Researcher: The target is the ribonuclease VapC from Pseudomonadota: MYLLDTNIISVVSPTNHERHDMEDLRHWIEAASDRLFLSAVTVAEVETGIAKARRLGATRKAEELARWLDLVLHLYSDRILPIDVPTARIAGQLFDQAVGRGGGPDFEDAAIAATAVRSGLVVLTRNVRHFELMDVPLLNPFDGLPSL

The starting design is an 85-residue minibinder: SELKDLDGFIKGLELILKLEDPEAIKIHQKILIRKARKVARKYVAEAVKNMPVDDDDSDDPELRAYVVSTLREMLAHAKEIRAKQ

In silico complex, binder last:
């Protein structure tokens, strides 16, 4: 069971210019879709990108991403995990642990890692360095796709 | 708002049809069908029974139109099944 970093779920978004190199990962996400979870932080990050695109005048991009997010919310509904108080406490601990080890984490990555810890999930991420100081199970699917 | 029954499958199809990117449409159709088969297997199997299989990459001048046409047929069929309930 896997928790997708925002960058991983975005591989199937309608405006991903890198789609050509991502075909194996897109197929894997489809085939593994029953084993995939999202954090509520990922919803917030996607919504931030939509709002930014609107503010900068990229209206067509923003509208299609908004329609895509509505679909993702429908498809993943009960698999979008909240940031509740126990998860938030873990996120704060993981954030400071990474800082103390010389990292420069952002809070979004700490919250995603905490969501994975709370639910016993492996974080799928392209950016292993963002998470490696937090001592959470990690996999970079660009380095090798897990067996189904 | 959940993929638990035929109404959820129909809503999923309607949301996919709001997308413009044909590759996003194609992959989310597959995701929707896979997820819905586990929850509403009986109705989903009937809704997709006579649909073209997924290996058709004859995209060229008409990829988006072919994919959208297939989804609209599936949606119409699912709505017919719902109306008989």
């Amino acid at each position: 069971m896997y928790l997708l970093d925002t960058n991983i779920i975005s591989v199937v978004s309608p405006t991903n210019h890198e789609r050509h190199d991502m075909e194996d990962l897109r197929h894997w996400i489809e085939a593994a879709s029953d084993r995939l979870f999202l954090s509520a932080v990922t919803v917030a990050e996607v919504e931030t990108g939509i709002a930014k695109a609107r503010r900068l005048g990229a209206t067509r991009k923003a509208e299609e991403l908004a329609r895509w997010l509505d679909l993702v919310l429908h498809l993943y509904s009960d698999r979008i995990l909240p940031i509740d108080v126990p998860t938030a406490r873990i996120a704060g601990q993981l954030f400071d642990q990474a800082v103390g080890r010389g990292g420069g984490p952002d809070f979004e990555d700490a919250a995603i890692a905490a969501t994975a810890v709370r639910s016993g999930l492996v974080v799928l991420t392209r950016n292993v360095r963002h998470f490696e100081l937090m001592d959470v199970p990690l996999l970079n699917p660009f380095d090798g796709l897990p067996s189904l | 708002s959940e993929l638990k029954d035929l109404d959820g499958f129909i809503k999923g199809l309607e949301l996919i049809l709001k997308l413009e990117d044909p590759e996003a449409i194609k992959i989310h159709q597959k995701i929707l069908i896979r997820k819905a088969r586990k929850v509403a297997r009986k109705y989903v199997a009937e809704a997709v029974k006579n649909m073209p299989v997924d290996d058709d990459d004859s995209d060229d001048p008409e990829l988006r139109a072919y994919v959208v046409s297939t989804l609209r047929e599936m949606l119409a069929h699912a709505k017919e099944i719902r109306a008989k309930q």

Where do they meet?

Modeller: The binder's first helix lies along target residues R67, D70, L71 and H74, and the following loop reaches the target's E64 and W68. Its second helix covers the target's V12, P14 and L75 and faces an acidic edge formed by target E30 and D34. All structures are computed rather than measured, as is each verdict on whether binding rises, falls or holds.

Researcher: What do L32W and K35F do in the binder's second helix?

Modeller: They are predicted to be strongly deleterious. W32 keeps the leucine's contact with target L75 and adds H74. However, K35 lies against target S33, L75 and Y76 and hydrogen-bonds to the S33 backbone, whereas F35 only grazes target D34. Losing that anchor may outweigh the added aromatic surface.

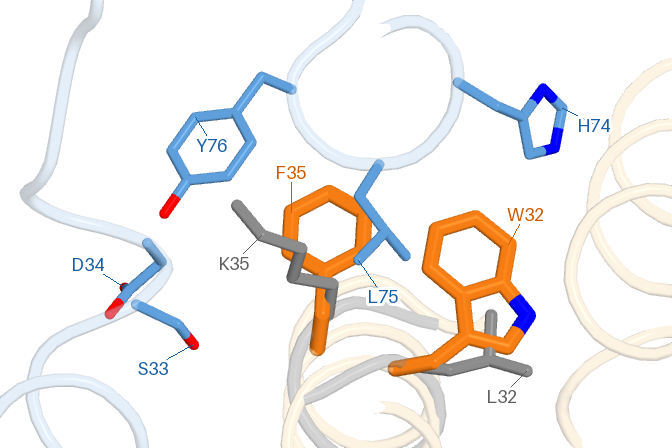
L32W and K35F near target S33, D34, H74, L75 and Y76, with old side chains gray, new ones orange and target residues blue. These views use one predicted model apiece and draw its polar contacts as dashes; the description keeps to bonds found in a majority of the models.

Researcher: What about L3V in the first helix with D21S in the loop?

Modeller: Computed binding falls far below the start. Originally, L3 touches target H74 and L75, while D21 meets target P14 and makes a backbone hydrogen bond with E64. Both replacements are shorter, but the variant has no reliable placement, so its contacts are unknown.

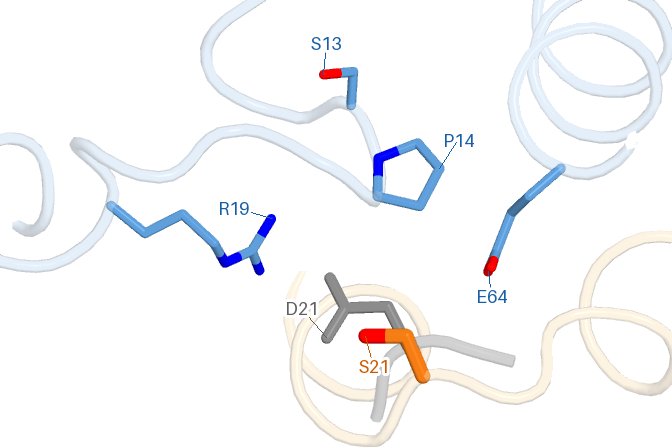
D21S overlaid on the earlier pose, near target P14, R19 and E64.

Researcher: And K11S with K38Y?

Modeller: That pair is expected to hurt badly. K11 in the first helix rests on target H74, and K38 in the second forms a salt bridge with target D34. The new arrangement is uncertain, though serine lacks lysine's reach and tyrosine lacks its charge.

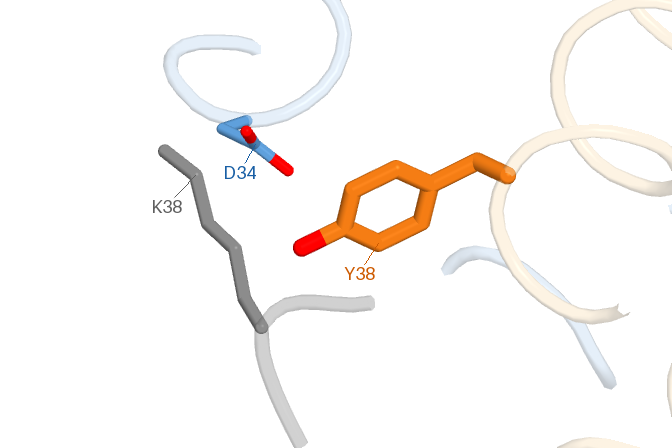
K38Y overlaid on the earlier pose, beside target D34.

Researcher: How do K18F and K30T fare?

Modeller: They are predicted to diminish binding sharply, with no dependable pose. K18, ending the first helix, contacts target R67, and K30 in the second lies against target E30. A long, positive side chain may suit that acidic edge better than threonine, but the substitutions cannot be judged separately.

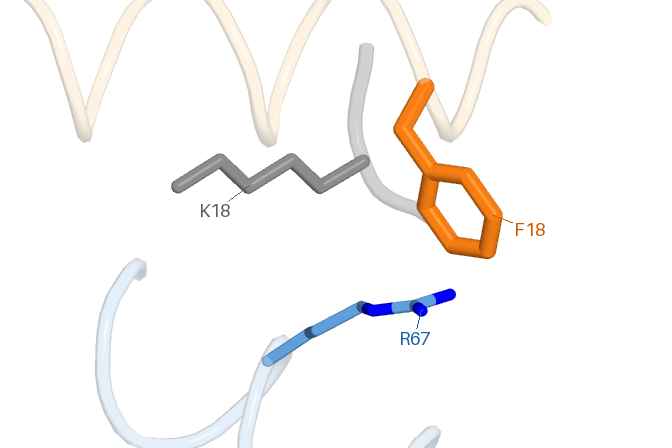
K18F beside target R67.

Researcher: What if K38Y is paired with L15F?

Modeller: The combination is predicted to be highly damaging. L15 in the first helix nestles among target D70, L71 and H74, where a rigid ring may not fit. The variant cannot be placed with confidence, and removing the charge facing target D34 could also contribute.

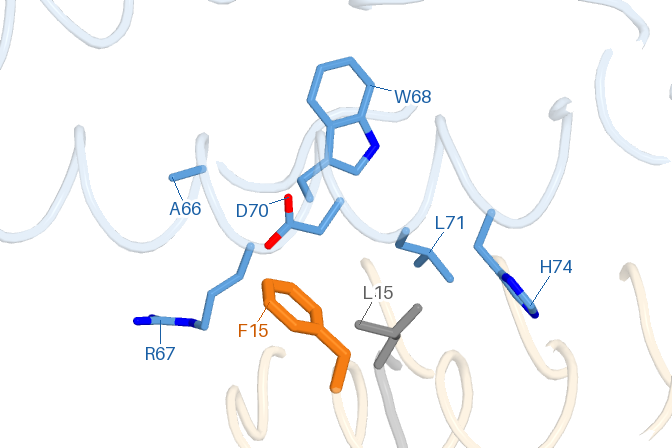
L15F overlaid on the earlier pose, near target D70, L71 and H74.

Researcher: What happens with I16V and R64K?

Modeller: Computed binding goes up. In the first helix, V16 touches target L71 as isoleucine does, while binder position 64, in the fourth helix, has no lasting target contact either way. Binder L19 gains packing against target L71, and binder H28 against target W68. Perhaps the smaller valine lets its neighbours settle closer. Both substitutions carry forward as the best design so far.

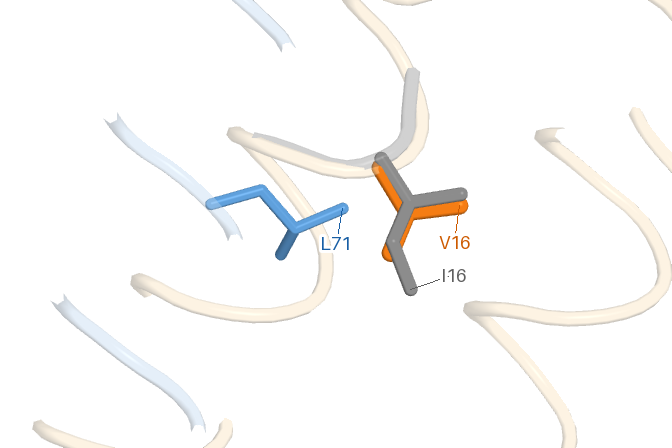
I16V beside target L71.

Researcher: On that design, what do I27K, H28M, I31Y and R34Y do?

Modeller: They are expected to hurt severely. Beforehand, these second-helix residues form a continuous face: I27 on target V12 and R26, H28 hydrogen-bonded to target W68, I31 on target E30 and S33, and R34 salt-bridged to that same E30. No trustworthy pose emerges afterwards, plausibly because shape and polar pairing change together.

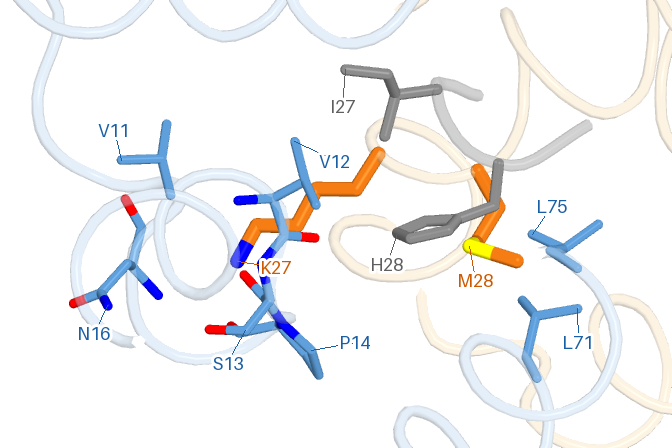
I27K and H28M overlaid on the earlier pose, near target V12, P14, L71 and L75.

Researcher: And I31M with K35L, on the same helix?

Modeller: Predicted binding drops steeply, and the placement is unresolved. Both original residues touch target S33, with K35 hydrogen-bonding to its backbone. Leucine can mimic lysine's hydrocarbon stem but not its polar tip, a limitation shared with the earlier phenylalanine, although methionine may also be responsible.

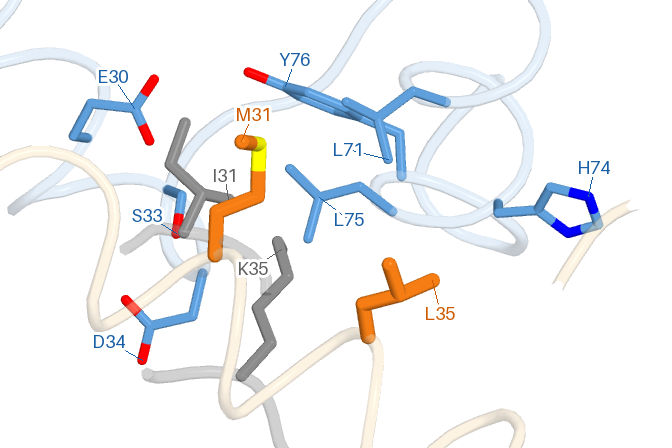
I31M and K35L near target E30, S33, L75 and Y76.

Researcher: What comes of G8S, K11R, D21L and D57S?

Modeller: Together they are predicted to be very deleterious. In the best design so far, G8 and K11 meet target H74, and D21 hydrogen-bonds to target H17, which a leucine side chain cannot do. D57S removes a loop charge near target E23, seemingly a relief, but without a credible pose the cause stays open.

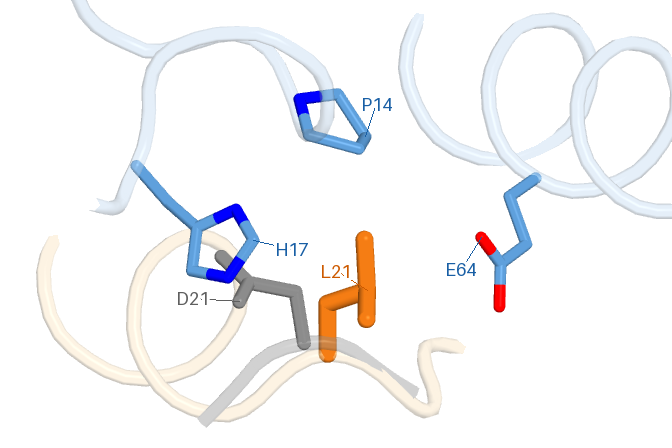
D21L near target P14, H17 and E64.

Researcher: How about S1A and I27M?

Modeller: They are predicted to diminish binding. The binder's first residue loses its faint touch on target H74 and S77. M27 keeps target V12, R26 and E30 and adds I29, yet binder E20 and D21 lose their backbone hydrogen bonds with target E64. A local gain may come at the loop's expense.

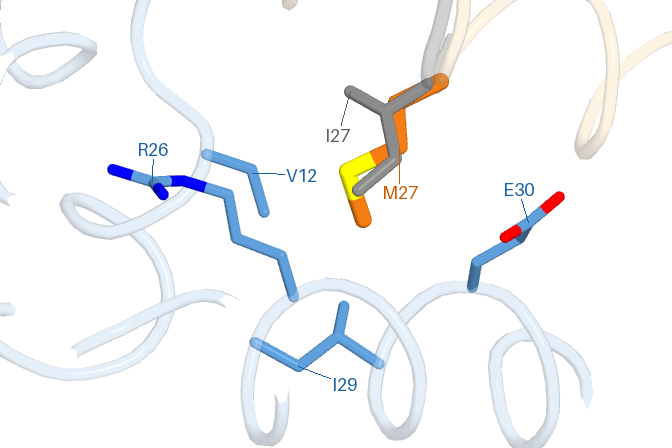
I27M among target V12, R26, I29 and E30.

Researcher: What about L15F with L19M?

Modeller: Computed binding goes down greatly. L15 and the loop residue L19 flank target L71, with L19 also covering target R67 and W68. The variant's contacts cannot be assigned. Since both replacements remain hydrophobic, shape probably matters here too.

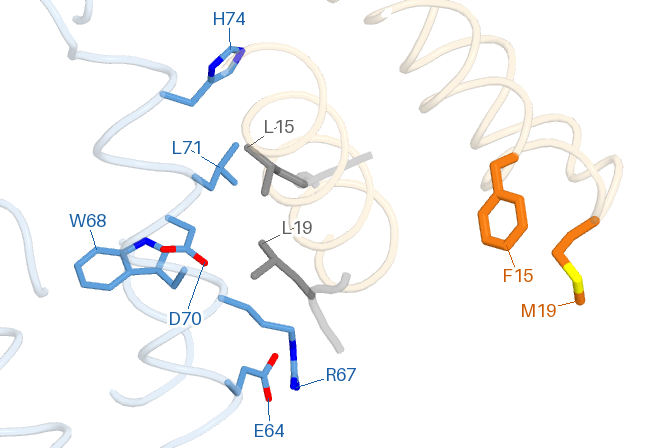
L15F and L19M overlaid on the earlier pose, near target R67, W68, L71 and H74.

Researcher: And G8D with A45P?

Modeller: This pair is predicted to be beneficial. D8 keeps glycine's backbone hydrogen bond with target H74 and adds a side chain against that histidine. Binder position 45, in the third helix, makes no steady contact before or after, though proline could alter the fold. Binder H28 gains packing on target L75 and binder K35 a hydrogen bond to its backbone, while the loop's backbone bonds to target E64 disappear. The gains may outweigh the losses, and both substitutions join the best design so far.

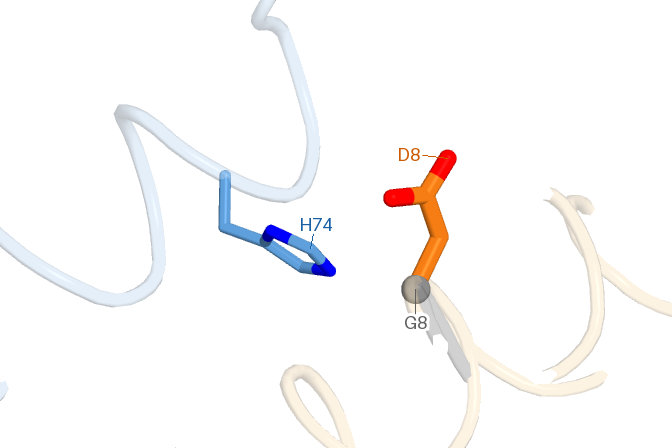
G8D beside target H74.

Researcher: From there, what do D8Y, L15F, V16F and D21Y give?

Modeller: They are predicted to be severely damaging. Aromatic rings replace the smaller groups meeting target H74, D70, L71 and P14, and no convincing complex results. Crowding is a reasonable guess, consistent with the other designs containing L15F.

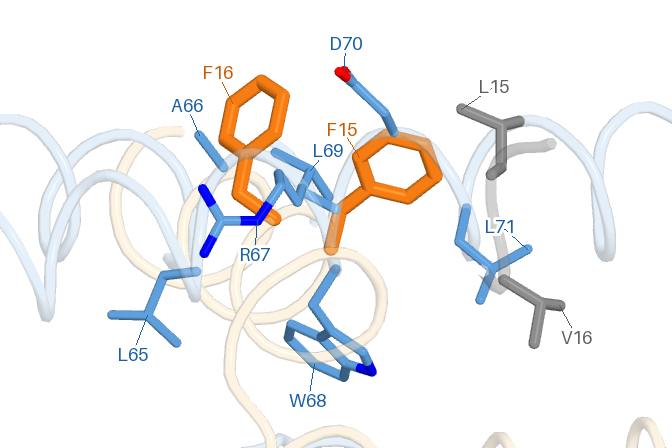
L15F and V16F overlaid on the earlier pose, near target R67, W68, D70 and L71.

Researcher: How do F9L and A24V fare?

Modeller: They are expected to hurt. Position 9 in the binder's first helix has no steady target contact either way, and V24 in the second rests on target P14 as alanine does. Binder H28 gains a hydrogen bond to the target's V12 backbone but leaves L75, while binder L19 and D21 lose target L71 and P14, respectively. F9 might support the interface indirectly.

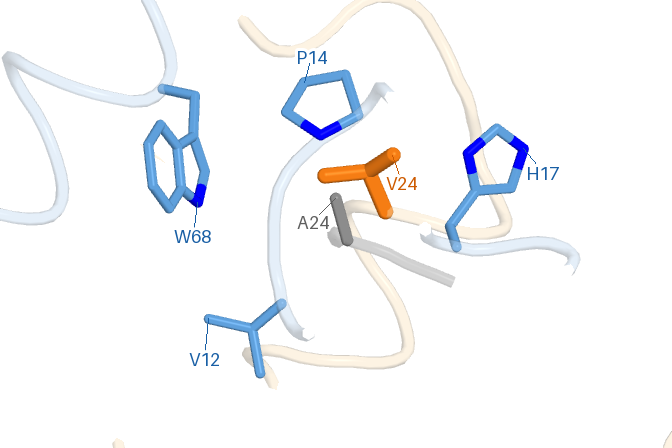
A24V near target V12, P14, H17 and W68.

Researcher: What about L15K and E20R?

Modeller: They are predicted to diminish binding greatly, leaving the pose undetermined. L15K puts a charge where leucine covers target L71. In the loop, E20 sits near the like-charged target E64 but forms a salt bridge with R67, so reversing its charge may trade one repulsion for another.

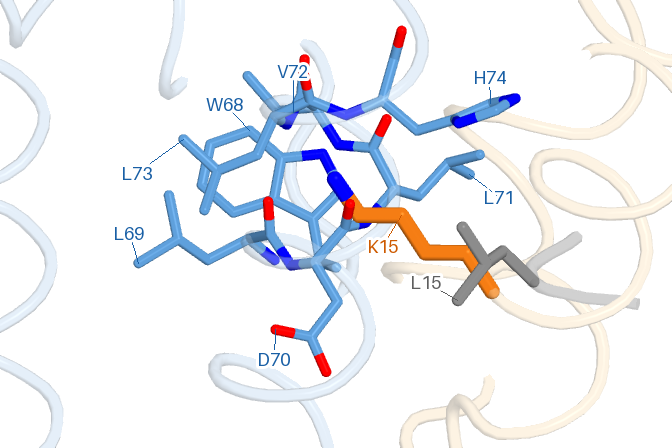
L15K overlaid on the earlier pose, near target D70, L71 and H74.

Researcher: And A24V with A36Y, R37K and A78L?

Modeller: That set is predicted to be advantageous and becomes the best design so far. V24 stays on target P14, which binder D21 stops touching, and Y36 in the second helix newly brushes target H74. Neighbouring K37 and fourth-helix L78 have no persistent target contact. These contacts do not explain the gain, and since A24V also appears in a poorer design, it cannot take the credit.

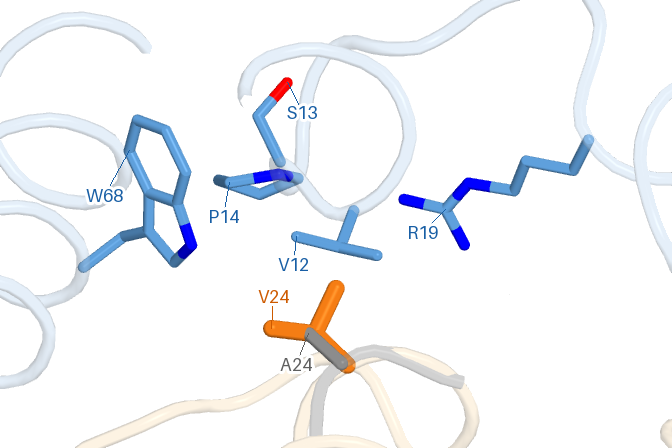
A24V near target V12, P14, R19 and W68.

Researcher: What do D8T, K11D, L19F and I31A do to that design?

Modeller: Computed binding falls markedly. T8 keeps the backbone bond to target H74 but loses the packing, and D11 hardly reaches that histidine. F19 retains leucine's partners, whereas A31 only skims target E30 and L75 and leaves S33. Binder Y36 gains a hydrogen bond to target H74, but binder G12, E20 and H28 lose polar links to target H74, R67 and W68, respectively. Thinner packing may loosen both helices.

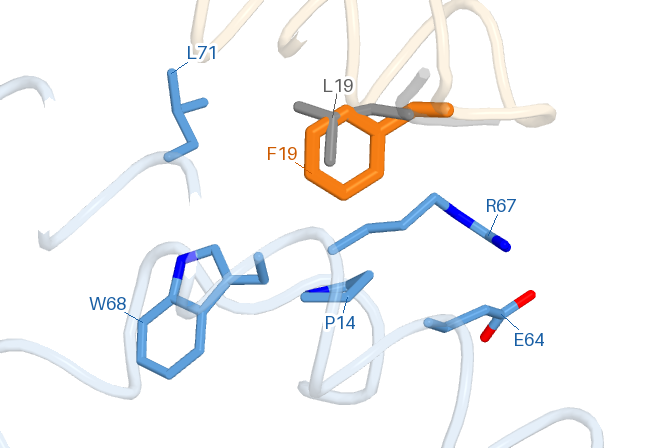
L19F near target R67, W68 and L71.

Researcher: How about L19Y with R34K?

Modeller: They are predicted to be strongly deleterious. Y19 adds target P14 and hydrogen bonds to the backbone of target R67 and W68. K34 trades arginine's links to target E30 for target A31 and D34. Meanwhile, binder E20 loses its salt bridge to target R67, and binder H28 its packing on target W68. The new bonds apparently fail to compensate.

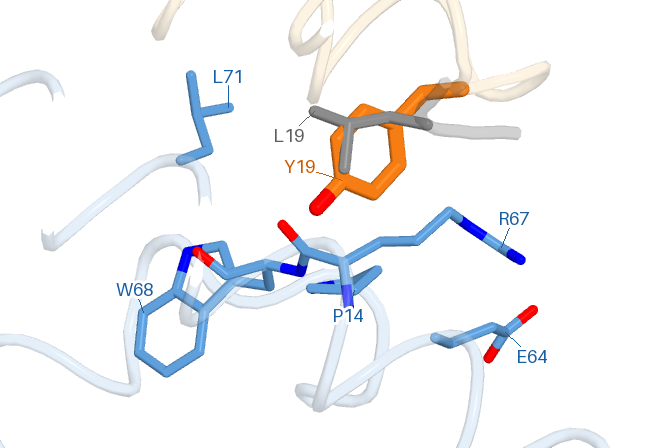
L19Y near target P14, R67, W68 and L71.

Researcher: Which design is best overall?

Modeller: The one carrying G8D, I16V, A24V, A36Y, R37K, A45P, R64K and A78L. Its predicted binding is far better than the start's, and its interface is modelled with confidence. Its sequence is: SELKDLDDFIKGLELVLKLEDPEVIKIHQKILIRKYKKVARKYVPEAVKNMPVDDDDSDDPELKAYVVSTLREMLAHLKEIRAKQ

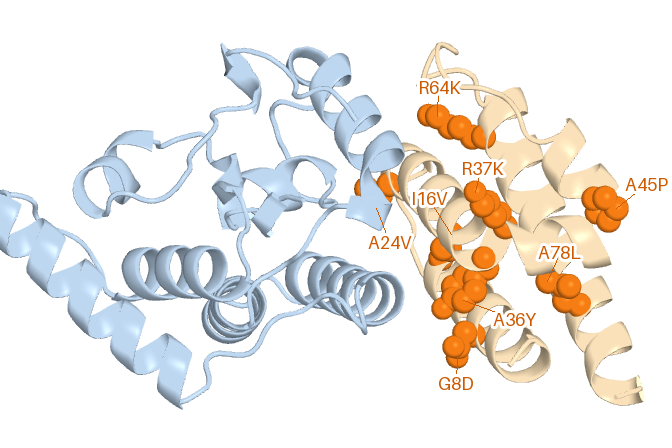
The final complex, with the target pale blue, the binder pale orange and side chains that differ from the start as orange spheres.

Researcher: What does this target want from a binder?

Modeller: The predictions favor aliphatic side chains over the target's W68, L71 and L75 patch, supplied by binder L15, V16, L19, I31 and L32. Binder H28 both packs there and hydrogen-bonds to target W68. Binder V24 and I27 cover target P14 and V12, while binder D8, K11 and G12 hold target H74 through packing and backbone hydrogen bonds.

Around the edge, they favor complementary charges: binder E20 with target R67, binder D21 with target R19, binder R34 with target E30, and binder K35 with target D78.

They disfavor designs with aromatic rings at binder positions 15 or 19, a charge at 15, alanine at 31, or hydrophobic replacements for K35. Because every design changes several residues at once, these preferences are inferences from combinations.